# Nanobody design against a LexA family protein

The target is a LexA family protein from Kiloniella laminariae.

Target sequence: MFSFISDPKKTRPLFASVSAGFPSPAADHMECALDLNDYLIERPAASFFVRVSGHSMTDAGIYDGDILVVDRSIKPAHKQIVLAVIEGDFTVKYLMEENNCWALVPAHKDYEPIKLTHRTDCQIWGTAVGVIRRLLP

Starting nanobody (numbered sequentially, not by an antibody scheme): QVQLQESGGGLVQPGGSLRLSCIASGRTDGIALMGWFRQVPGKERTFVSGIFWEDGDTYYVNSVKGRFTISRDRAKNTVYLQMNSLKPEDTAVYYCAAYDNDDVELYWGQGTQVTVSS

A model of the two together, with the target as the first chain:
């Protein structure tokens, strides 16, 4: 038996900016209502979460243990971060294109790019649209 | 949390067919994706096929496209893998997997042996 659950909107104030160097009037940072699910998940039926393992994307600000929001409906494009499968193994990388040559490019100097030209064993499952990291244990 | 029970493995000759089944039980309402991985001794598990639960989109590694078909029965919380035109390189332990979006966890079955040998 399915129950139909109305999901109440969970908005919280969002301030436009916070200056570290000057006192600023708090009223100039008038809050907006922000629901994180609405902000991060444009198409819930096409979206899912992936826990990051490893360090190949640390220069993009994606660290071991982070959760990525992946949207399967977004057509992959140059400079996007994608979830891909190569020979049955999952990886998170930049998708990069130059002169019609595609590659999966890590954001870490100790990892090597994977050229996709003439490969038939790579499938892109979706585009990463957000990163979630808990700062308190 | 989620319990997975596979069935349908066995011994088959090259060119033969097998149908794997996997029943999910427990707290299943968060499952976003179900599918199959396989493992050859001495190697890590690798993805074979998956089906997204809500929209039914399917994914296959290239080595099984056109030969394997994944399907689901949402009423029975069951995923199937129809394996046709089997080859010796398909020999592996096949594991059912379920990805739960609520706790961001991947759950595994016990595995079922598939052996393709003349």
């Amino acid at each position: 038996m399915f129950s139909f659950i109305s999901d109440p909107k969970k908005t919280r104030p969002l301030f436009a900016s916070v200056s570290a160097g000057f006192p600023s009037p708090a009223a100039d940072h008038m809050e907006c209502a922000l629901d994180l699910n609405d902000y991060l998940i444009e198409r819930p039926a096409a979206s899912f979460f992936v826990r990051v393992s490893g360090h190949s994307m640390t220069d993009a600000g994606i660290y071991d243990g982070d959760i990525l929001v992946v949207d399967r409906s977004i057509k992959p494009a140059h400079k996007q971060i994608v979830l891909a499968v190569i020979e049955g193994d999952f990886t998170v990388k930049y998708l990069m294109e130059e002169n019609n040559c595609w590659a999966l490019v890590p954001a870490h100097k100790d990892y090597e790019p994977i050229k996709l030209t003439h490969r038939t064993d790579c499938q892109i499952w979706g585009t990463a649209v957000g990163v979630i990291r808990r700062l308190l244990p | 949390q989620v319990q997975l029970q596979e069935s349908g493995g066995g011994l088959v000759q090259p060119g033969g067919s097998l149908r794997l089944s996997c029943i999910a039980s427990g707290r299943t309402d968060g499952i976003a994706l179900m599918g199959w991985f396989r493992q050859v001794p001495g190697k890590e598990r690798t993805f074979v096929s998956g089906i997204f639960w809500e929209d039914g989109d399917t994914y296959y590694v290239n080595s099984v496209k056109g030969r394997f078909t994944i399907s689901r029965d949402r009423a029975k919380n069951t995923v199937y893998l129809q394996m046709n035109s089997l080859k010796p390189e398909d020999t592996a332990v096949y594991y059912c997997a379920a990805y739960d979006n609520d706790d961001v966890e991947l759950y595994w079955g016990q595995g079922t042996q598939v052996t393709v040998s003349s």

All structures and binding effects described here are computed predictions, and none has been measured.

## Trial 1: Position 52

The model says that F to R at position 52 greatly weakens the interface with the target. In the parent, here the starting nanobody, this CDR2 phenylalanine rests against target F48, R72 and W125. With arginine, the binder cannot be placed reliably. A likely reason is that the substitution removes a ring from an aromatic patch and brings a positive charge close to target R72. The parent is retained.

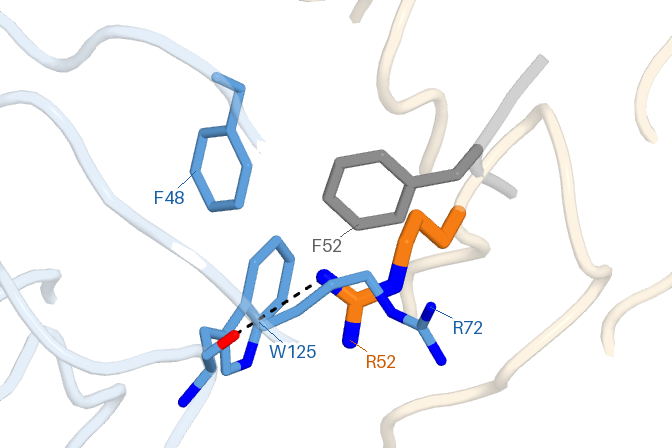
F to R at binder position 52, with the old side chain in gray, the new one in orange, and target F48, R72 and W125 in blue. In every panel, a dashed line is a polar contact in that particular model; a bond that most other predictions lack is treated as absent in the text.

## Trial 2: Positions 52 and 99

For this binder, F to R at position 52 together with Y to F at position 99 is predicted to hinder binding severely. The parent's Y99, in CDR3, lies against target F49 and hydrogen-bonds to its backbone. Phenylalanine keeps the ring but has no hydroxyl to offer. No dependable pose emerges, but R52 alone already has that effect, so the cost of losing the hydroxyl is unknown. Neither substitution is kept.

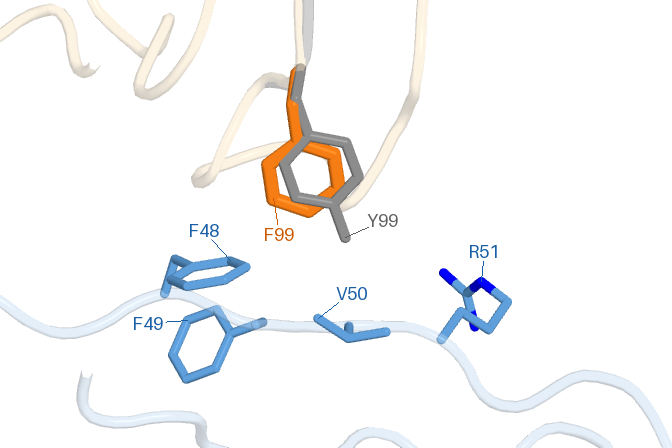
Y to F at binder position 99, overlaid on the parent's pose, with target F48, F49, V50 and R51.

## Trial 3: Positions 99 and 101

Y to R at position 99 and N to S at position 101 on the binder: predicted binding is far down against the parent. Both original CDR3 residues hydrogen-bond to the backbone of target F49, and binder N101 also touches target F48 and F49. The variant's placement is uncertain, perhaps because both bonds are disturbed, and the two effects cannot be separated. The parent stands.

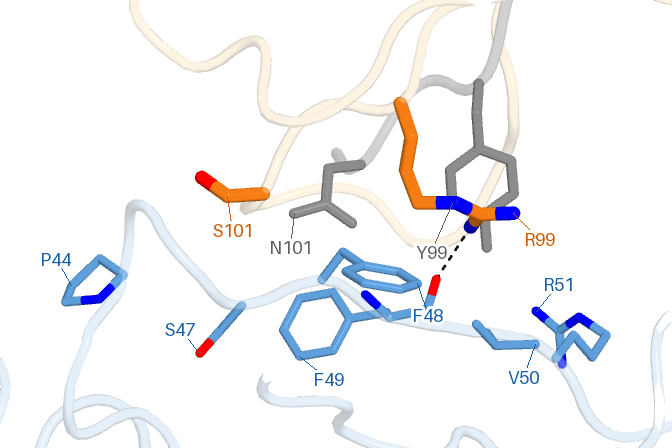
Y to R at binder position 99 and N to S at position 101, with target P44 and S47 through R51.

## Trial 4: Position 99

According to the model, Y to R at position 99 alone greatly weakens the interface. The complex again has no trustworthy pose, even with binder N101 intact. Arginine can donate hydrogen bonds, but its flexible, charged chain probably cannot reproduce the fit of tyrosine against target F49. The substitution is dropped.

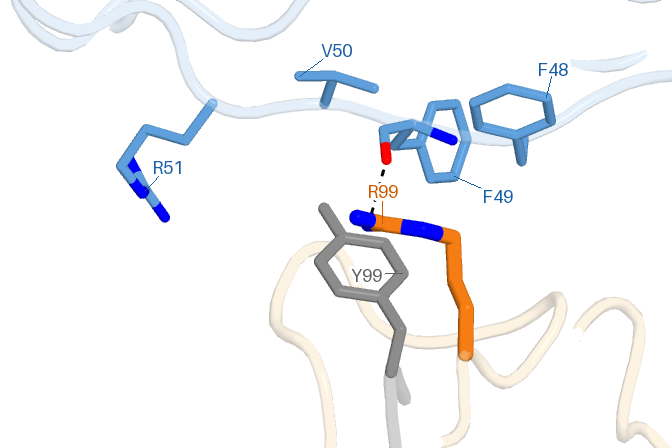
Y to R at binder position 99, with target F48, F49, V50 and R51.

## Trial 5: Positions 57 and 101

For this binder, D to E at position 57 with N to L at position 101 is expected to hinder binding severely. In the parent, CDR2 residue D57 forms a salt bridge with target R72. Glutamate preserves that charge on a longer arm, whereas leucine lacks the amide that binder N101 uses to bond to target F49. Leucine is the larger chemical change, but with paired substitutions and no reliable pose, neither can be singled out. The parent is unchanged.

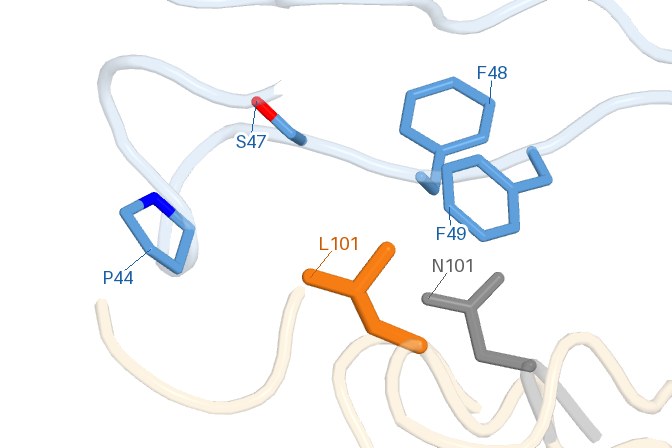
N to L at binder position 101, with target P44, S47, F48 and F49.

## Trial 6: Position 99

Y to N at position 99 on the binder: predicted binding is down against the parent, which stays in place. The model does not settle on a bound arrangement. Asparagine is polar but much shorter than tyrosine, so it may neither reach the backbone of target F49 nor cover that residue. As with arginine, the ability to hydrogen-bond seems insufficient without a suitable shape.

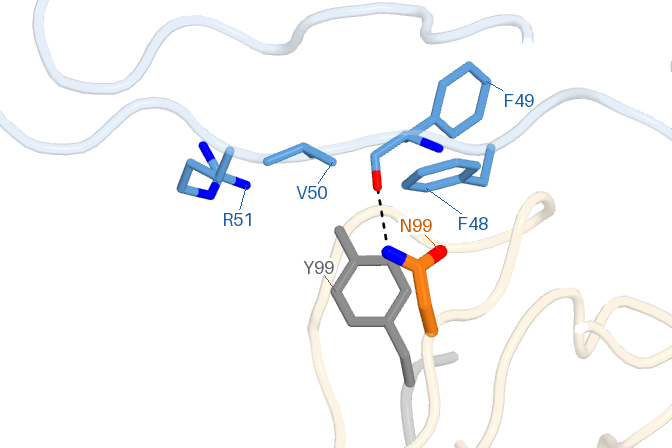
Y to N at binder position 99, with target F48, F49, V50 and R51.

## Trial 7: Position 52

The model says that F to W at position 52 strengthens the interface. Tryptophan meets the same target residues, F48, R72 and W125, and its broader ring system plausibly covers them more fully. Elsewhere, binder F47 gains contact with target V85, while binder N62 loses its hydrogen bond to the target T120 backbone and binder Y99 stops packing against target F49. This variant becomes the parent.

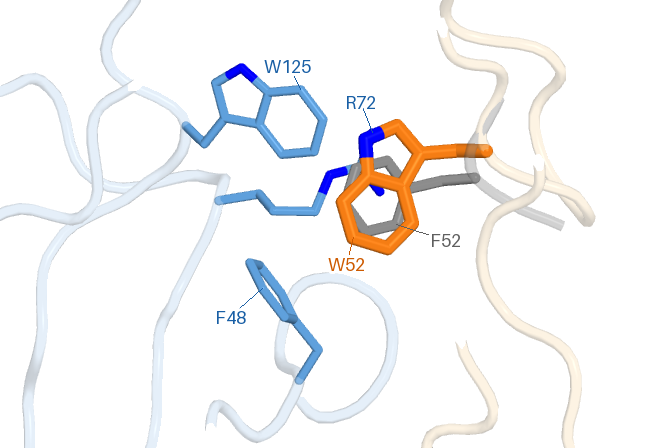
F to W at binder position 52, with target F48, R72 and W125.

## Trial 8: Position 52

For this binder, W to M at position 52 is predicted to hinder binding severely, leaving no well-defined pose. Methionine is hydrophobic but has no flat face to lay against target F48, R72 and W125. Together with the arginine result, this suggests that the patch needs an aromatic ring. The parent keeps W52.

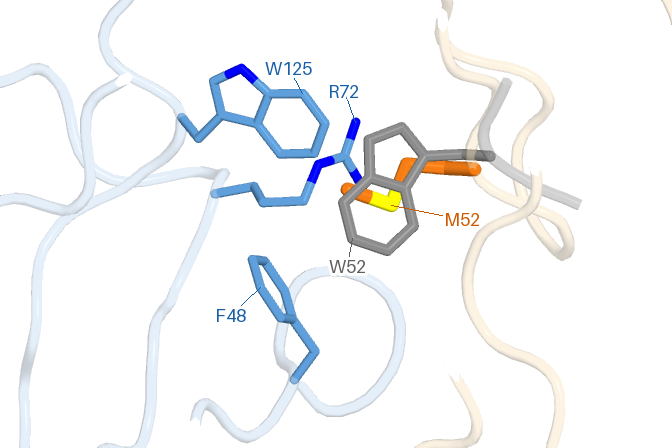
W to M at binder position 52, with target F48, R72 and W125.

## Trial 9: Positions 55 and 99

D to T at position 55 and Y to D at position 99 on the binder: predicted binding falls far below the parent's. Threonine cannot form the salt bridge that CDR2 residue D55 makes with target R72, and aspartate is probably too short to replace tyrosine at the target F49 backbone. The variant cannot be positioned with confidence, and either change could be responsible. Both are discarded.

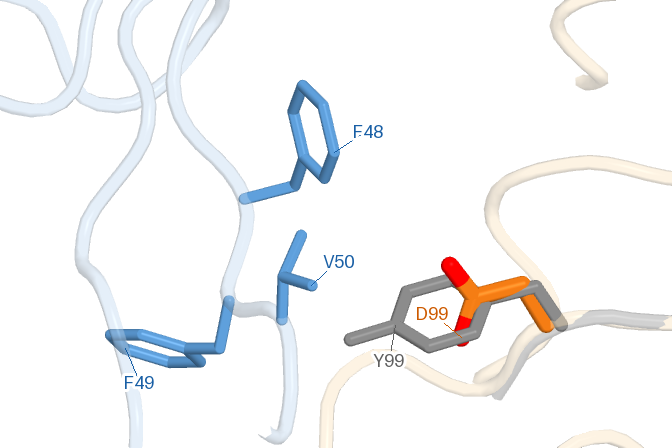
Y to D at binder position 99, overlaid on the parent's pose, with target F48, F49 and V50.

## Trial 10: Positions 52 and 57

In the model, W to F at position 52 combined with D to R at position 57 weakens the interface. Binder F52 retains tryptophan's partners, but R57 replaces a salt bridge with a like charge beside target R72. Added packing, of binder Y59 against target Q123 and binder Y99 against target F49, does not compensate. Repulsion may contribute, although trial 7 indicates that the smaller ring carries its own cost. The parent is retained.

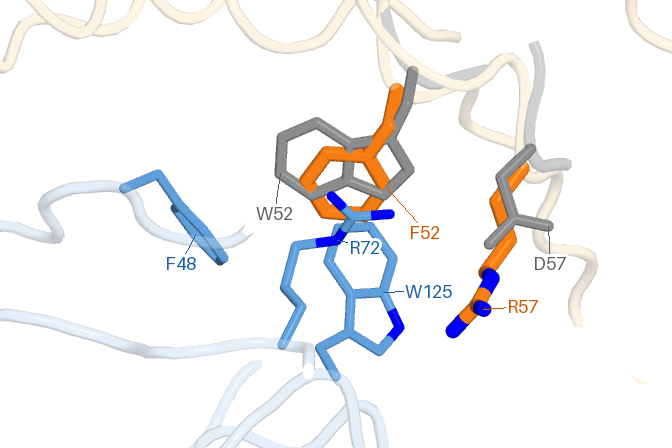
W to F at binder position 52 and D to R at position 57, with target F48, R72 and W125.

## Trial 11: Position 31

For this binder, I to V at position 31 is predicted to be roughly binding-neutral. Neither residue at this CDR1 position makes lasting contact with the target, which probably explains why trimming a carbon matters so little. The parent keeps I31.

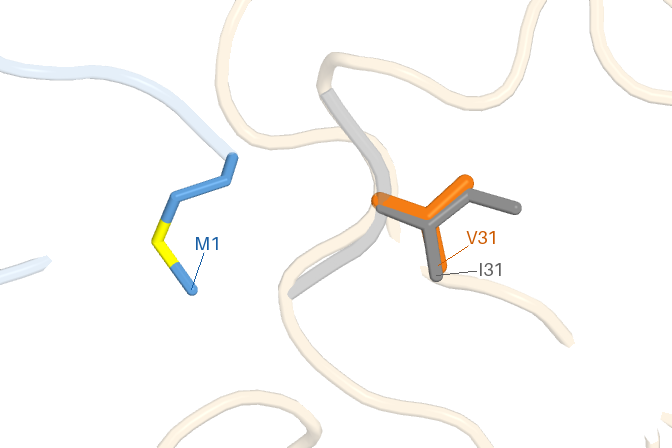
I to V at binder position 31, with target M1.

## Trial 12: Position 32

A to I at position 32 on the binder: predicted binding is up against the parent. The CDR1 alanine has no consistent partner, whereas isoleucine reaches target F48, which binder W52 and N101 also touch. The larger nonpolar side chain likely buries more of that ring. The substitution is carried forward alongside W52.

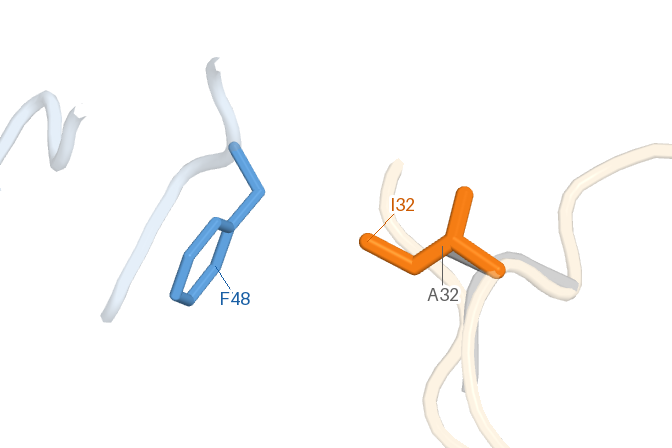
A to I at binder position 32, with target F48.

## Trial 13: Position 59

The model says that Y to F at position 59 weakens the interface. Either ring at this CDR2 position sits against target W125, and binder N101 even gains packing with target F49. The contacts do not explain the loss, although the comparison suggests a role for the hydroxyl. The parent keeps Y59.

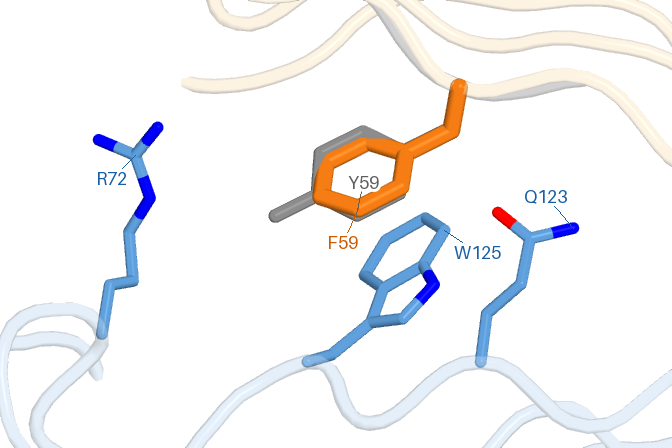
Y to F at binder position 59, with target R72, Q123 and W125.

## Trial 14: Positions 57 and 58

For this binder, D to V at position 57 with T to I at position 58 is predicted to help binding. Valine gives up the salt bridge and only grazes target R72, while position 58 has no persistent target contact before or after. Nearby, binder Y59 gains packing against target Q123.

The bridge from position 57 thus appears dispensable, perhaps because binder D55 still pairs with target R72. The new β-branched residues may favor a useful CDR2 conformation, but neither can be credited alone. Both pass into the parent.

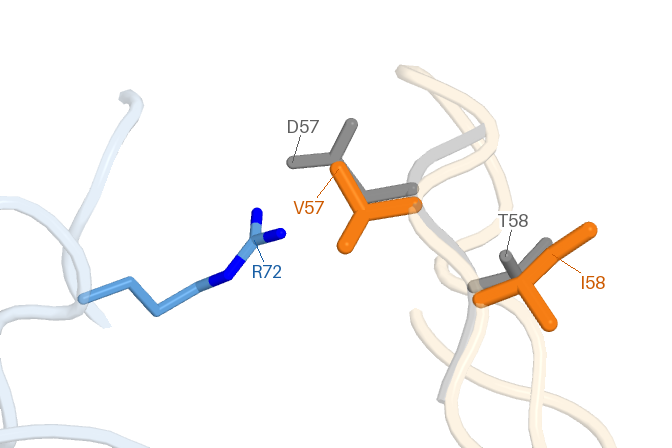
D to V at binder position 57 and T to I at position 58, with target R72.

## Trial 15: Position 32

I to L at position 32 on the binder: computed binding is down against the parent. Both isomers touch target F48, so the contacts offer no explanation. Isoleucine's branching near the backbone may fit the space or support the loop better. The parent keeps I32.

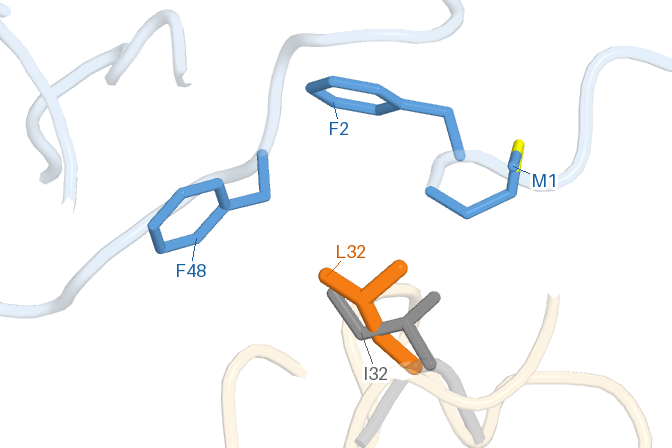
I to L at binder position 32, with target M1, F2 and F48.

## Trial 16: Position 101

The model says that N to L at position 101 greatly weakens the interface. Leucine keeps contact with target F48 and adds packing against F49, but forfeits the hydrogen bond to that residue's backbone. Binder V104 also loses contact with target V50 and R51. The asparagine bond probably holds CDR3 along this target strand in a way that extra nonpolar contact cannot. The substitution is dropped.

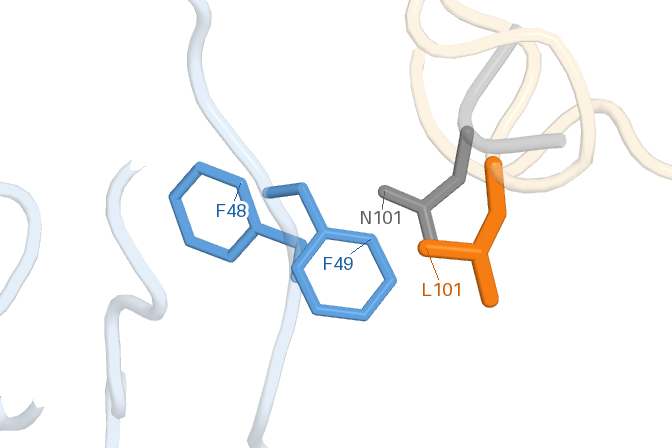
N to L at binder position 101, with target F48 and F49.

## Final design

The best design overall comes from trial 14. It carries A to I at position 32, F to W at position 52, D to V at position 57 and T to I at position 58. Its interface is modelled with confidence, and its predicted binding is far better than the starting nanobody's.

Final sequence: QVQLQESGGGLVQPGGSLRLSCIASGRTDGIILMGWFRQVPGKERTFVSGIWWEDGVIYYVNSVKGRFTISRDRAKNTVYLQMNSLKPEDTAVYYCAAYDNDDVELYWGQGTQVTVSS

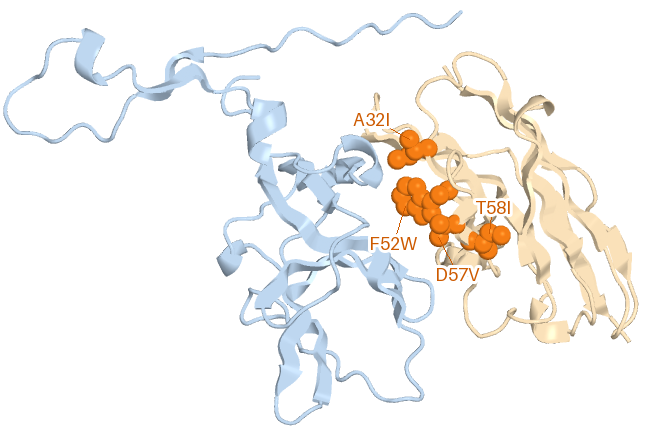
The whole final complex, with the target in pale blue, the binder in pale orange and the side chains that differ from the start as orange spheres.

## What this target wants from a binder

The predictions favor nonpolar cover over target F48 and W125. On the binder, that means a large aromatic at position 52, preferably tryptophan, isoleucine over alanine or leucine at 32, and tyrosine over phenylalanine at 59. They also favor keeping binder Y99 and N101, which hydrogen-bond to the backbone of target F49, with binder V104 lying along the same strand. Near target R72, the preferred design retains binder D55 and pairs V57 with I58.

The binder's framework also contributes, although no trial varies it. F37, T46 and F47 together cover target V85, G88 and F90, while the backbones of binder F47, Y60 and N62 bond to target G88, Q123 and D121, respectively.

The predictions argue against arginine or methionine at binder position 52, arginine or asparagine at 99, and trading the hydrogen bond at 101 for hydrophobic bulk. More tentatively, they disfavor a positive charge at position 57, beside target R72.